Substitutions in a minibinder against a Coemansia GrpB family protein

The starting design is an 83-residue helical minibinder that lies across several loops of its target, a GrpB family protein from Coemansia. The target sequence may represent one domain of the protein.

Target: MALYLRRAPRHIAEPLYVIDYKPEWATIFTKESARIKKRCQRKIIGIDHIGSTSIPGLAAKAIIDIAVLVKDWQLMPLICENLDEIGYMYKGDCGREGREYFTRIGFHVHLMRYDAPHYLRQLAFAECLRNSQETRDNYAELKRMLAKKWFEKPSEGLEYNKDKEGFILDVLDRAGWGDEMQARILKQVEQRLFIYK

Starting design: MKLKPEDFSERVLTFFNYLMQSPPEVIKDSMDDLEELLEEALEEGEEQAEAVKELFLRYFPDSEFKEEVERALERARRRHRRR

A model of the two together, with the target as the first chain:
Amino acid sequence: MALYLRRAPRHIAEPLYVIDYKPEWATIFTKESARIKKRCQRKIIGIDHIGSTSIPGLAAKAIIDIAVLVKDWQLMPLICENLDEIGYMYKGDCGREGREYFTRIGFHVHLMRYDAPHYLRQLAFAECLRNSQETRDNYAELKRMLAKKWFEKPSEGLEYNKDKEGFILDVLDRAGWGDEMQARILKQVEQRLFIYK
Amino acid sequence: MKLKPEDFSERVLTFFNYLMQSPPEVIKDSMDDLEELLEEALEEGEEQAEAVKELFLRYFPDSEFKEEVERALERARRRHRRR
Repeated sequence: MALYLRRAPRHIAEPLYVIDYKPEWATIFTKESARIKKRCQRKIIGIDHIGSTSIPGLAAKAIIDIAVLVKDWQLMPLICENLDEIGYMYKGDCGREGREYFTRIGFHVHLMRYDAPHYLRQLAFAECLRNSQETRDNYAELKRMLAKKWFEKPSEGLEYNKDKEGFILDVLDRAGWGDEMQARILKQVEQRLFIYK
Repeated sequence: MKLKPEDFSERVLTFFNYLMQSPPEVIKDSMDDLEELLEEALEEGEEQAEAVKELFLRYFPDSEFKEEVERALERARRRHRRR
């Protein structure tokens, strides 16, 4: 039996692949967003297309990452039930406190508070990607290189997350990520969601 | 044989990404979907269907699923021949 198959839990190892950007990803998001909104109704305050498929021209895995935003975390168990009713499998926080994770074929849902640091950091990184063709190209090249390296042995691809995280941290550091930028992004989210403090 | 992501359709890649994050019971419940993907691969040729099976076995090498993918491919072959 091949040794690499015994070292990683199955739910951590995933196929590493990258395909060219598809404009259809935005339409797929819009349709799924409507399904989620219809079920969750007033319990959520926003739904965002996040991750690489939300950035035009960026090569990515064909997985639509969705942020489902709440103001009142006490509603999380009811939202979990709503997501289960439309086919989402609850995965727990997967080691990221303040984010509950759900999967359906082709979709990854991240249930978070609108002011969660992880959500704001994702927005900051997306802003960097949208504002720089060079950053998009470098990120895509890194992802394609890693996909070639780990495609046949995804259980050995745990290094993929580490290599990506290093790139993300470098981009954010060069952009000045810190308390001031986080506060600016939070204010933008609050304005977009009509949250007045 | 070296498998590359370019050798597979988006549907195959998305399906396997989902299975890799799923518990064993979901994987077993997905064999009809795998059979459909294998039948689609047979439309491109036996070599493509074998590549999809090989990828599955590399991601799910434990014996509990080996027999299931073999049976799924055989069922897909029977359906393909009847078209």

Nothing here is measured: the structures are computed, and every statement about binding comes from a prediction.

The binder's first helix supplies much of the interface, running from the target's I19 and K22, past its E14 and P15, to the strands carrying its K91 and H108. The binder's opening loop and third helix meet around the target's F151 and E152, while its second helix reaches the target's M89. Each step makes substitutions in the incumbent, the best design so far, and is compared with it.

1. Would the binder be predicted to bind better or worse after E6S and R58E? Worse, apparently. In the incumbent, the binder's E6 only grazes the target's K148, while R58, on the third helix, forms a salt bridge with the target's E152. The variant cannot be placed reliably, so its contacts are unknown. Turning an attraction into a meeting of negative charges is a plausible cause, though E6S may contribute. Neither substitution is kept.

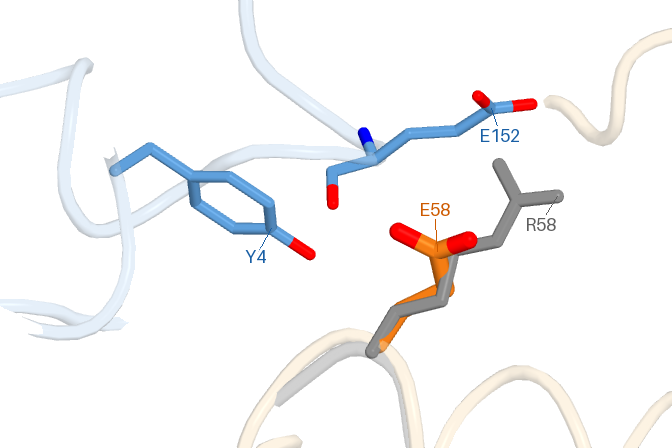
R58E near the target's Y4 and E152, with the variant laid onto the earlier pose, the old side chain in gray, the new one in orange and target residues in blue. These views use one predicted model apiece and draw its polar contacts as dashes; the text follows the consensus of the predictions, so the two can differ.

2. Is the P5S variant expected to bind the target less well than the incumbent? Yes, much less well. P5, in the binder's opening loop, rests against the target's aromatic Y17 and F151. Serine is small, polar and more flexible, so it probably gives up nonpolar contact with those rings and may loosen the loop. No dependable bound structure emerges to check this, and proline stays.

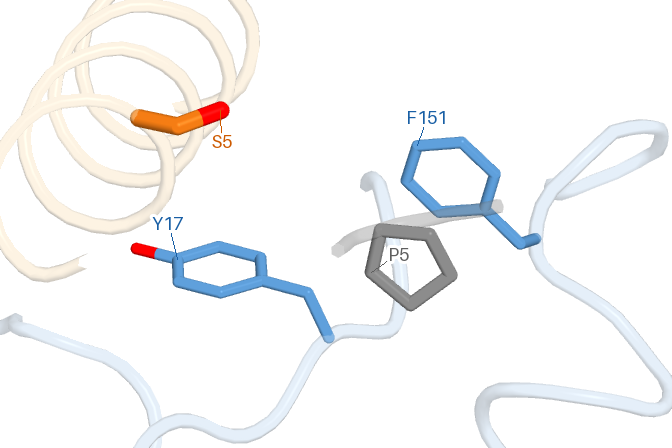
P5S, superimposed on the earlier pose, beside the target's Y17 and F151.

3. If N17L and F65W were adopted, would they be worth keeping for predicted binding? No, it declines sharply with them. The binder's N17, on the first helix, hydrogen-bonds to the target's E14 and lies against its P15 and I63. F65, on the binder's fourth helix, has no consistent target contact. Leucine cannot make a side-chain hydrogen bond, which may explain the loss, but a larger ring at position 65 could also disturb the binder's fold. The variant's position is uncertain, and the pair is dropped.

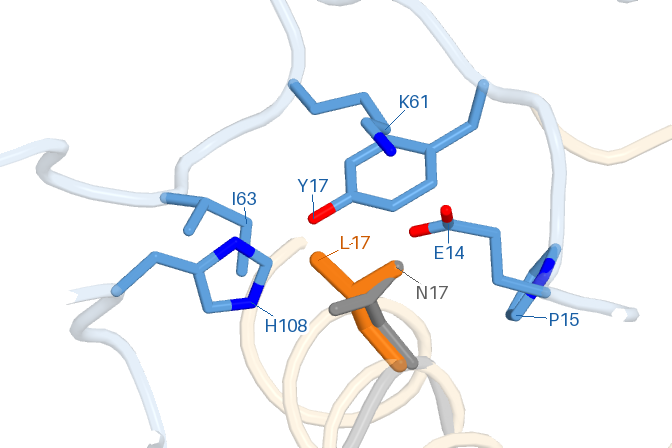
N17L, overlaid on the earlier pose, among the target's E14, P15, I63 and H108.

4. Would modelled binding be better or worse after M20K and R58H? Far worse. The binder's M20, on the first helix, nestles among the target's A13, E14, P15 and P154. Lysine would bring a charge into this largely nonpolar spot, while histidine, shorter than arginine and mostly neutral, would probably forfeit the salt bridge from position 58 to the target's E152. Either could account for the failure to find a convincing complex. The incumbent stands.

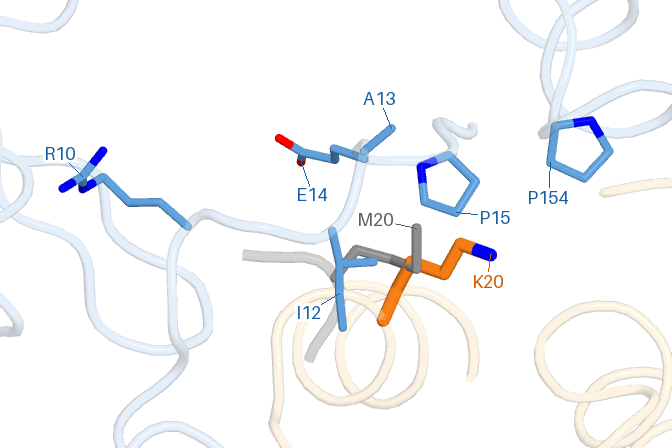
M20K with the target's A13, E14, P15 and P154.

5. Does the variant with F60L and E64Q bind less well than the incumbent in the prediction? Yes, less well. Neither the binder's F60, in the loop after the third helix, nor its E64, on the fourth, touches the target consistently, and the variant has no trustworthy placement. The contacts do not explain this result, although an effect on the binder's own shape is possible. Both substitutions are discarded.

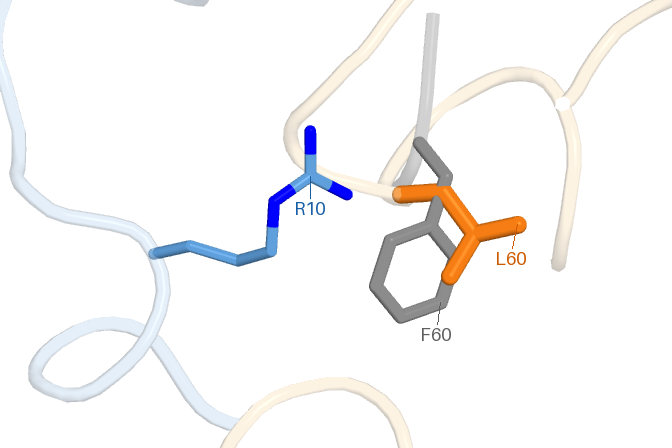
F60L, set on the earlier pose, with the target's R10.

6. If E10D were adopted, would it be worth keeping as far as computed binding goes? No, binding declines with it. E10, on the binder's first helix, forms a salt bridge with the target's K22 and leans against its I19 and A62. Aspartate keeps the charge but is one carbon shorter. With the neighboring side chains as they are, that shorter reach may fit less well, though the model is too uncertain to show it. The incumbent keeps E10.

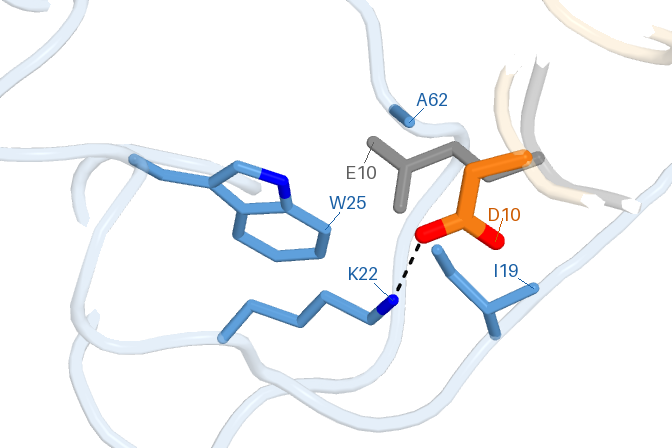
E10D near the target's I19, K22, W25 and A62.

7. Would the binder be expected to bind better or worse after L3M and Y18R? Much worse. In the opening loop, the binder's L3 touches the target's F151 and E152 and hydrogen-bonds to E152 through its backbone. On the first helix, Y18 lies against the target's R104 and I105. Arginine would replace a flat ring with a positive charge near another arginine, and methionine would replace a branched side chain with a floppier one. With no reliable structure, the blame cannot be divided, and neither is retained.

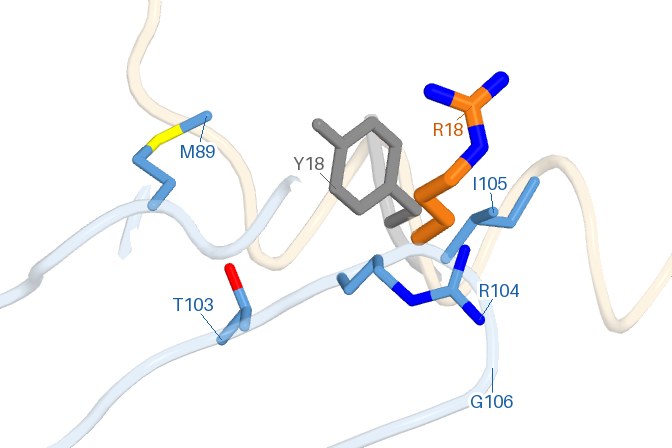
Y18R, laid over the earlier pose, by the target's T103, R104 and I105.

8. Is the variant with K2N and Y18W predicted to bind less well than the incumbent? No, about as well. The binder's K2 only brushes the target's E152, and N2 makes no lasting contact. W18 lies against the target's R104 and I105 as tyrosine does, suggesting that either aromatic ring suits this surface. Elsewhere, the binder's N17 gains hydrogen bonds to the backbone of the target's E14 and L16, while the binder's L3 loses its bond to E152 and its L13 loses touch with the target's F151. These shifts may roughly cancel, and the incumbent remains.

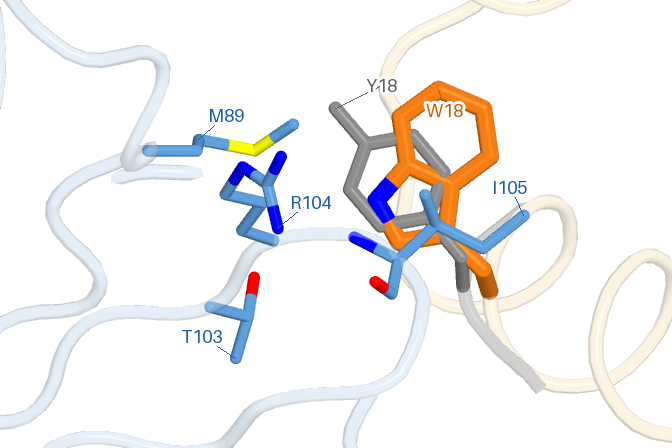
Y18W alongside the target's M89, T103, R104 and I105.

9. If M20K and F60Y were adopted, would they be worth keeping for modelled binding? No, it falls steeply. Lysine again replaces the methionine held between the target's P15 and P154, while the binder's position 60, without steady target contact, gains a hydroxyl. No credible complex results. A second large loss with M20K points toward the charge being unwelcome, but lysine is not tested alone, and step 5 leaves open that F60 matters. The pair is set aside.

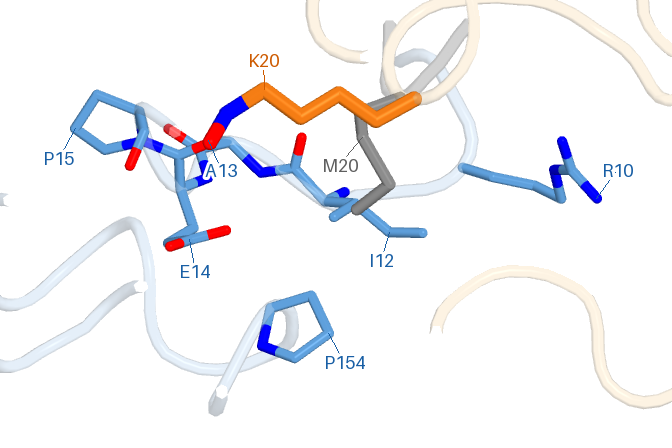
M20K amid the target's R10, A13, E14, P15 and P154.

10. Would computed binding be better or worse after L13S and S22P? Worse, by a wide margin. L13, on the binder's first helix, sits against the target's Y17 and F151. The binder's S22, just past that helix, skims the target's R10, M89 and K91. Serine at position 13 would withdraw nonpolar surface from the aromatic rings, and proline could distort the turn out of the helix. Both explanations are inferences, since the variant's placement is unresolved. Neither substitution goes forward.

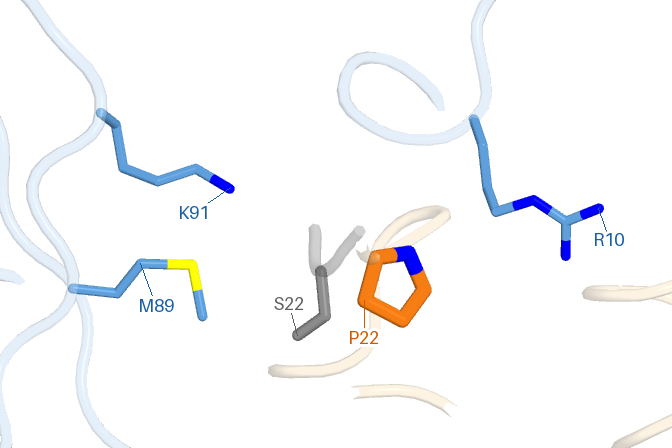
S22P, placed on the earlier pose, near the target's R10, M89 and K91.

11. Is the variant with L13F and M20F expected to bind less well than the incumbent? Yes, less well. Both first-helix positions stay hydrophobic, but rigid rings must now occupy the spaces beside the target's Y17 and F151 and between its P15 and P154. One or both may be too bulky or the wrong shape, though there is no firm structure in which to see a clash. The incumbent is unchanged.

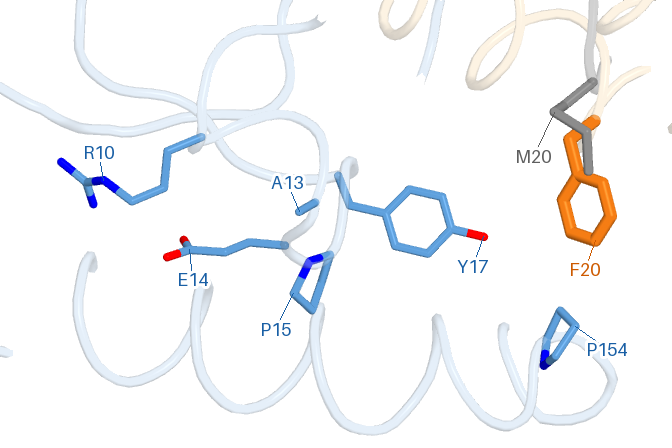
M20F surrounded by the target's A13, E14, P15, Y17 and P154.

12. If F16D and M20V were adopted, would they be worth keeping for predicted binding? No, it weakens. The binder's F16 makes only glancing contact with the target's P15, but aspartate there would add a charge and could destabilize the first helix. Valine is shorter than methionine and may not span the site from the target's A13 to P154. The variant does not settle clearly on the target, the two effects cannot be separated, and both substitutions are left behind.

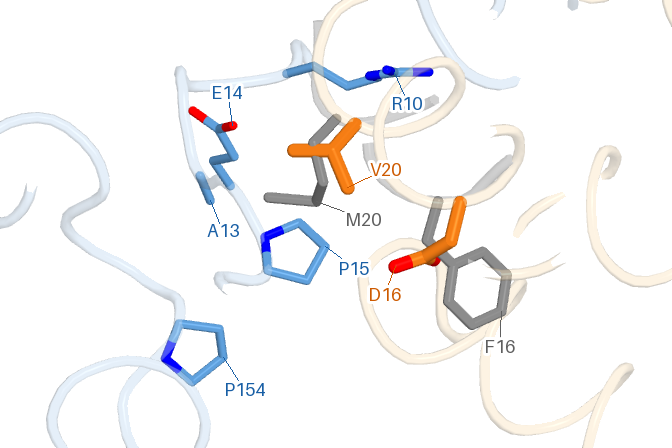
M20V and F16D with the target's A13, E14, P15 and P154.

13. Would the binder be predicted to bind better or worse after P5W and Q21T? Far better. W5 keeps proline's contacts with the target's Y17 and F151, extends to A147 and K148 on a target helix, and hydrogen-bonds to the backbone of the target's V18. Tryptophan's broad ring and NH group seem well suited to this site. At the end of the binder's first helix, T21 gives up glutamine's hydrogen bond to the target's H108, keeps the backbone bond to K91 and settles against the target's I12 and E14. The binder's K2 also gains a salt bridge with the target's E152, and its T14 meets the target's A62 and I63. The credit belongs to the pair, and this variant becomes the incumbent.

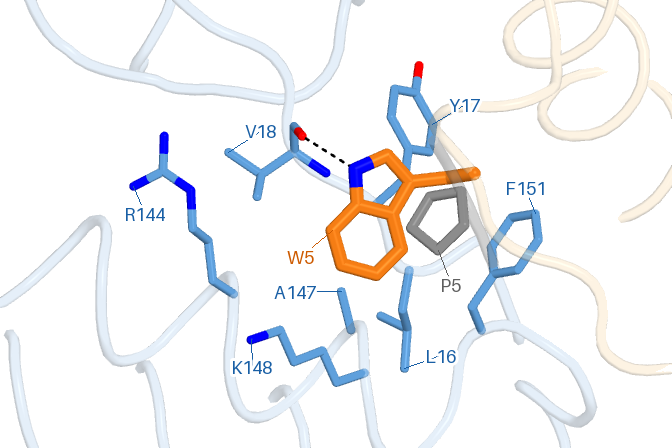
P5W among the target's Y17, V18, A147, K148 and F151.

14. Does the T14Q variant bind less well than the incumbent in the model? No, it binds better. T14, on the binder's first helix, rests against the target's A62 and I63. The longer glutamine instead hydrogen-bonds to the backbone of A62 and touches the target's G106, so the gain may come from an amide reaching an exposed backbone group. The binder's N17 also trades a hydrogen bond with the target's H108 for one with K61. Q14 joins W5 and T21 in the incumbent.

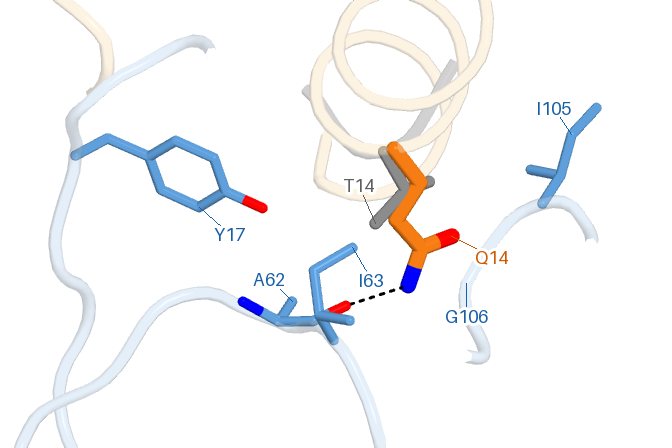
T14Q next to the target's A62, I63, I105 and G106.

15. If L13M were adopted, would it be worth keeping for computed binding? No, binding drops greatly with it. The binder's L13 touches the target's Y17 and F151, whereas M13 keeps Y17 but leaves F151 for I19. The binder's K2 and L3 also lose their hold on the target's E152, and new contacts from the binder's W5 to the target's P15 and from its N17 to H108 apparently do not compensate. In this setting, methionine seems to shift the fit and loosen the opening loop. L13 stays.

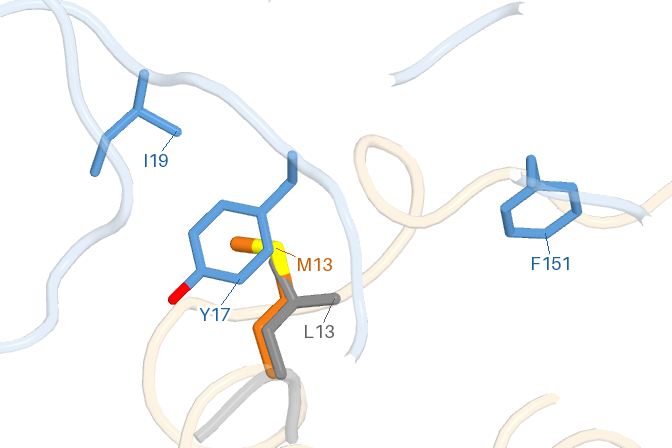
L13M beside the target's Y17, I19 and F151.

16. Would modelled binding be better or worse after E10D and L13M together? Better. The binder's D10 keeps the salt bridge with the target's K22 and the contact with A62, but no longer touches I19. M13 now lies against the target's P15, Y17 and F151. The binder's N17 switches from the target's K61 back to H108, and its R58 gains close contact with the target's E152, although K2 loses its salt bridge there. Each substitution alone lowers predicted binding, E10D on the starting design and L13M on this same incumbent. Positions 10 and 13 are a helical turn apart, so the shorter acid may let methionine settle differently. Both enter the new incumbent.

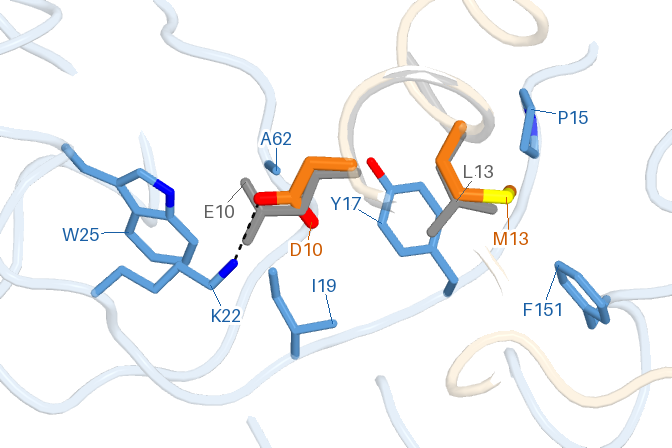
E10D and L13M with the target's P15, Y17, I19, K22, A62 and F151.

17. Is the L3H variant predicted to bind less well than the incumbent? Yes, far less well. The binder's L3 lies against the target's E152 and hydrogen-bonds to it through the backbone. Histidine could in principle make the same bond, so its more polar, rigid ring may be unsettling the loop that presents that backbone. No reliable complex is available to confirm this, and leucine stays.

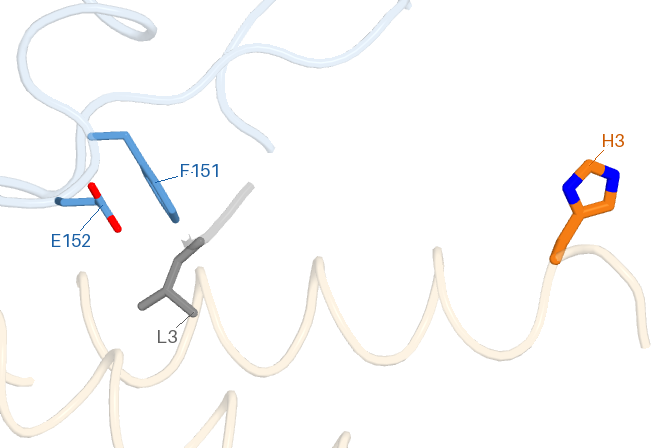
L3H, superimposed on the earlier pose, at the target's F151 and E152.

The best design overall comes from step 16 and carries P5W, E10D, L13M, T14Q and Q21T. It is predicted to bind far better than the starting design, and its interface is modelled with confidence.

Final design: MKLKWEDFSDRVMQFFNYLMTSPPEVIKDSMDDLEELLEEALEEGEEQAEAVKELFLRYFPDSEFKEEVERALERARRRHRRR

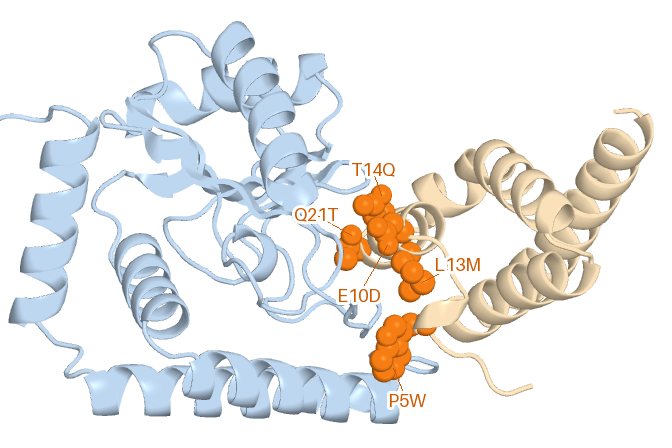
The whole final complex, with the target in pale blue, the binder in pale orange and the side chains that differ from the start as orange spheres.

Against this target, the predictions favor nonpolar cover for its P15, Y17, F151 and P154, supplied by the binder's W5, F8, M13, M20, L55 and Y59. They favor a large ring at binder position 5 that can also hydrogen-bond to the target's backbone, leucine at 3, methionine at 20, and tyrosine or tryptophan at 18 against the target's R104 and I105.

Around that core, the favored binder has an acid at 10 for the target's K22, arginine at 58 for its E152, glutamine at 14 for the backbone of its A62, and asparagine at 17 for its E14 and H108. Threonine at 21 fits by the target's I12 and K91, though it is tested only alongside W5. Binder positions 10 and 13 are best chosen together, since aspartate and methionine are favored only as a pair.

The predictions argue against serine at binder position 5 and histidine at 3. On the weaker evidence of paired substitutions, they also discourage a charged, bulky or short residue at 20, serine or phenylalanine at 13, leucine at 17, arginine at 18, and removing the positive charge at 58.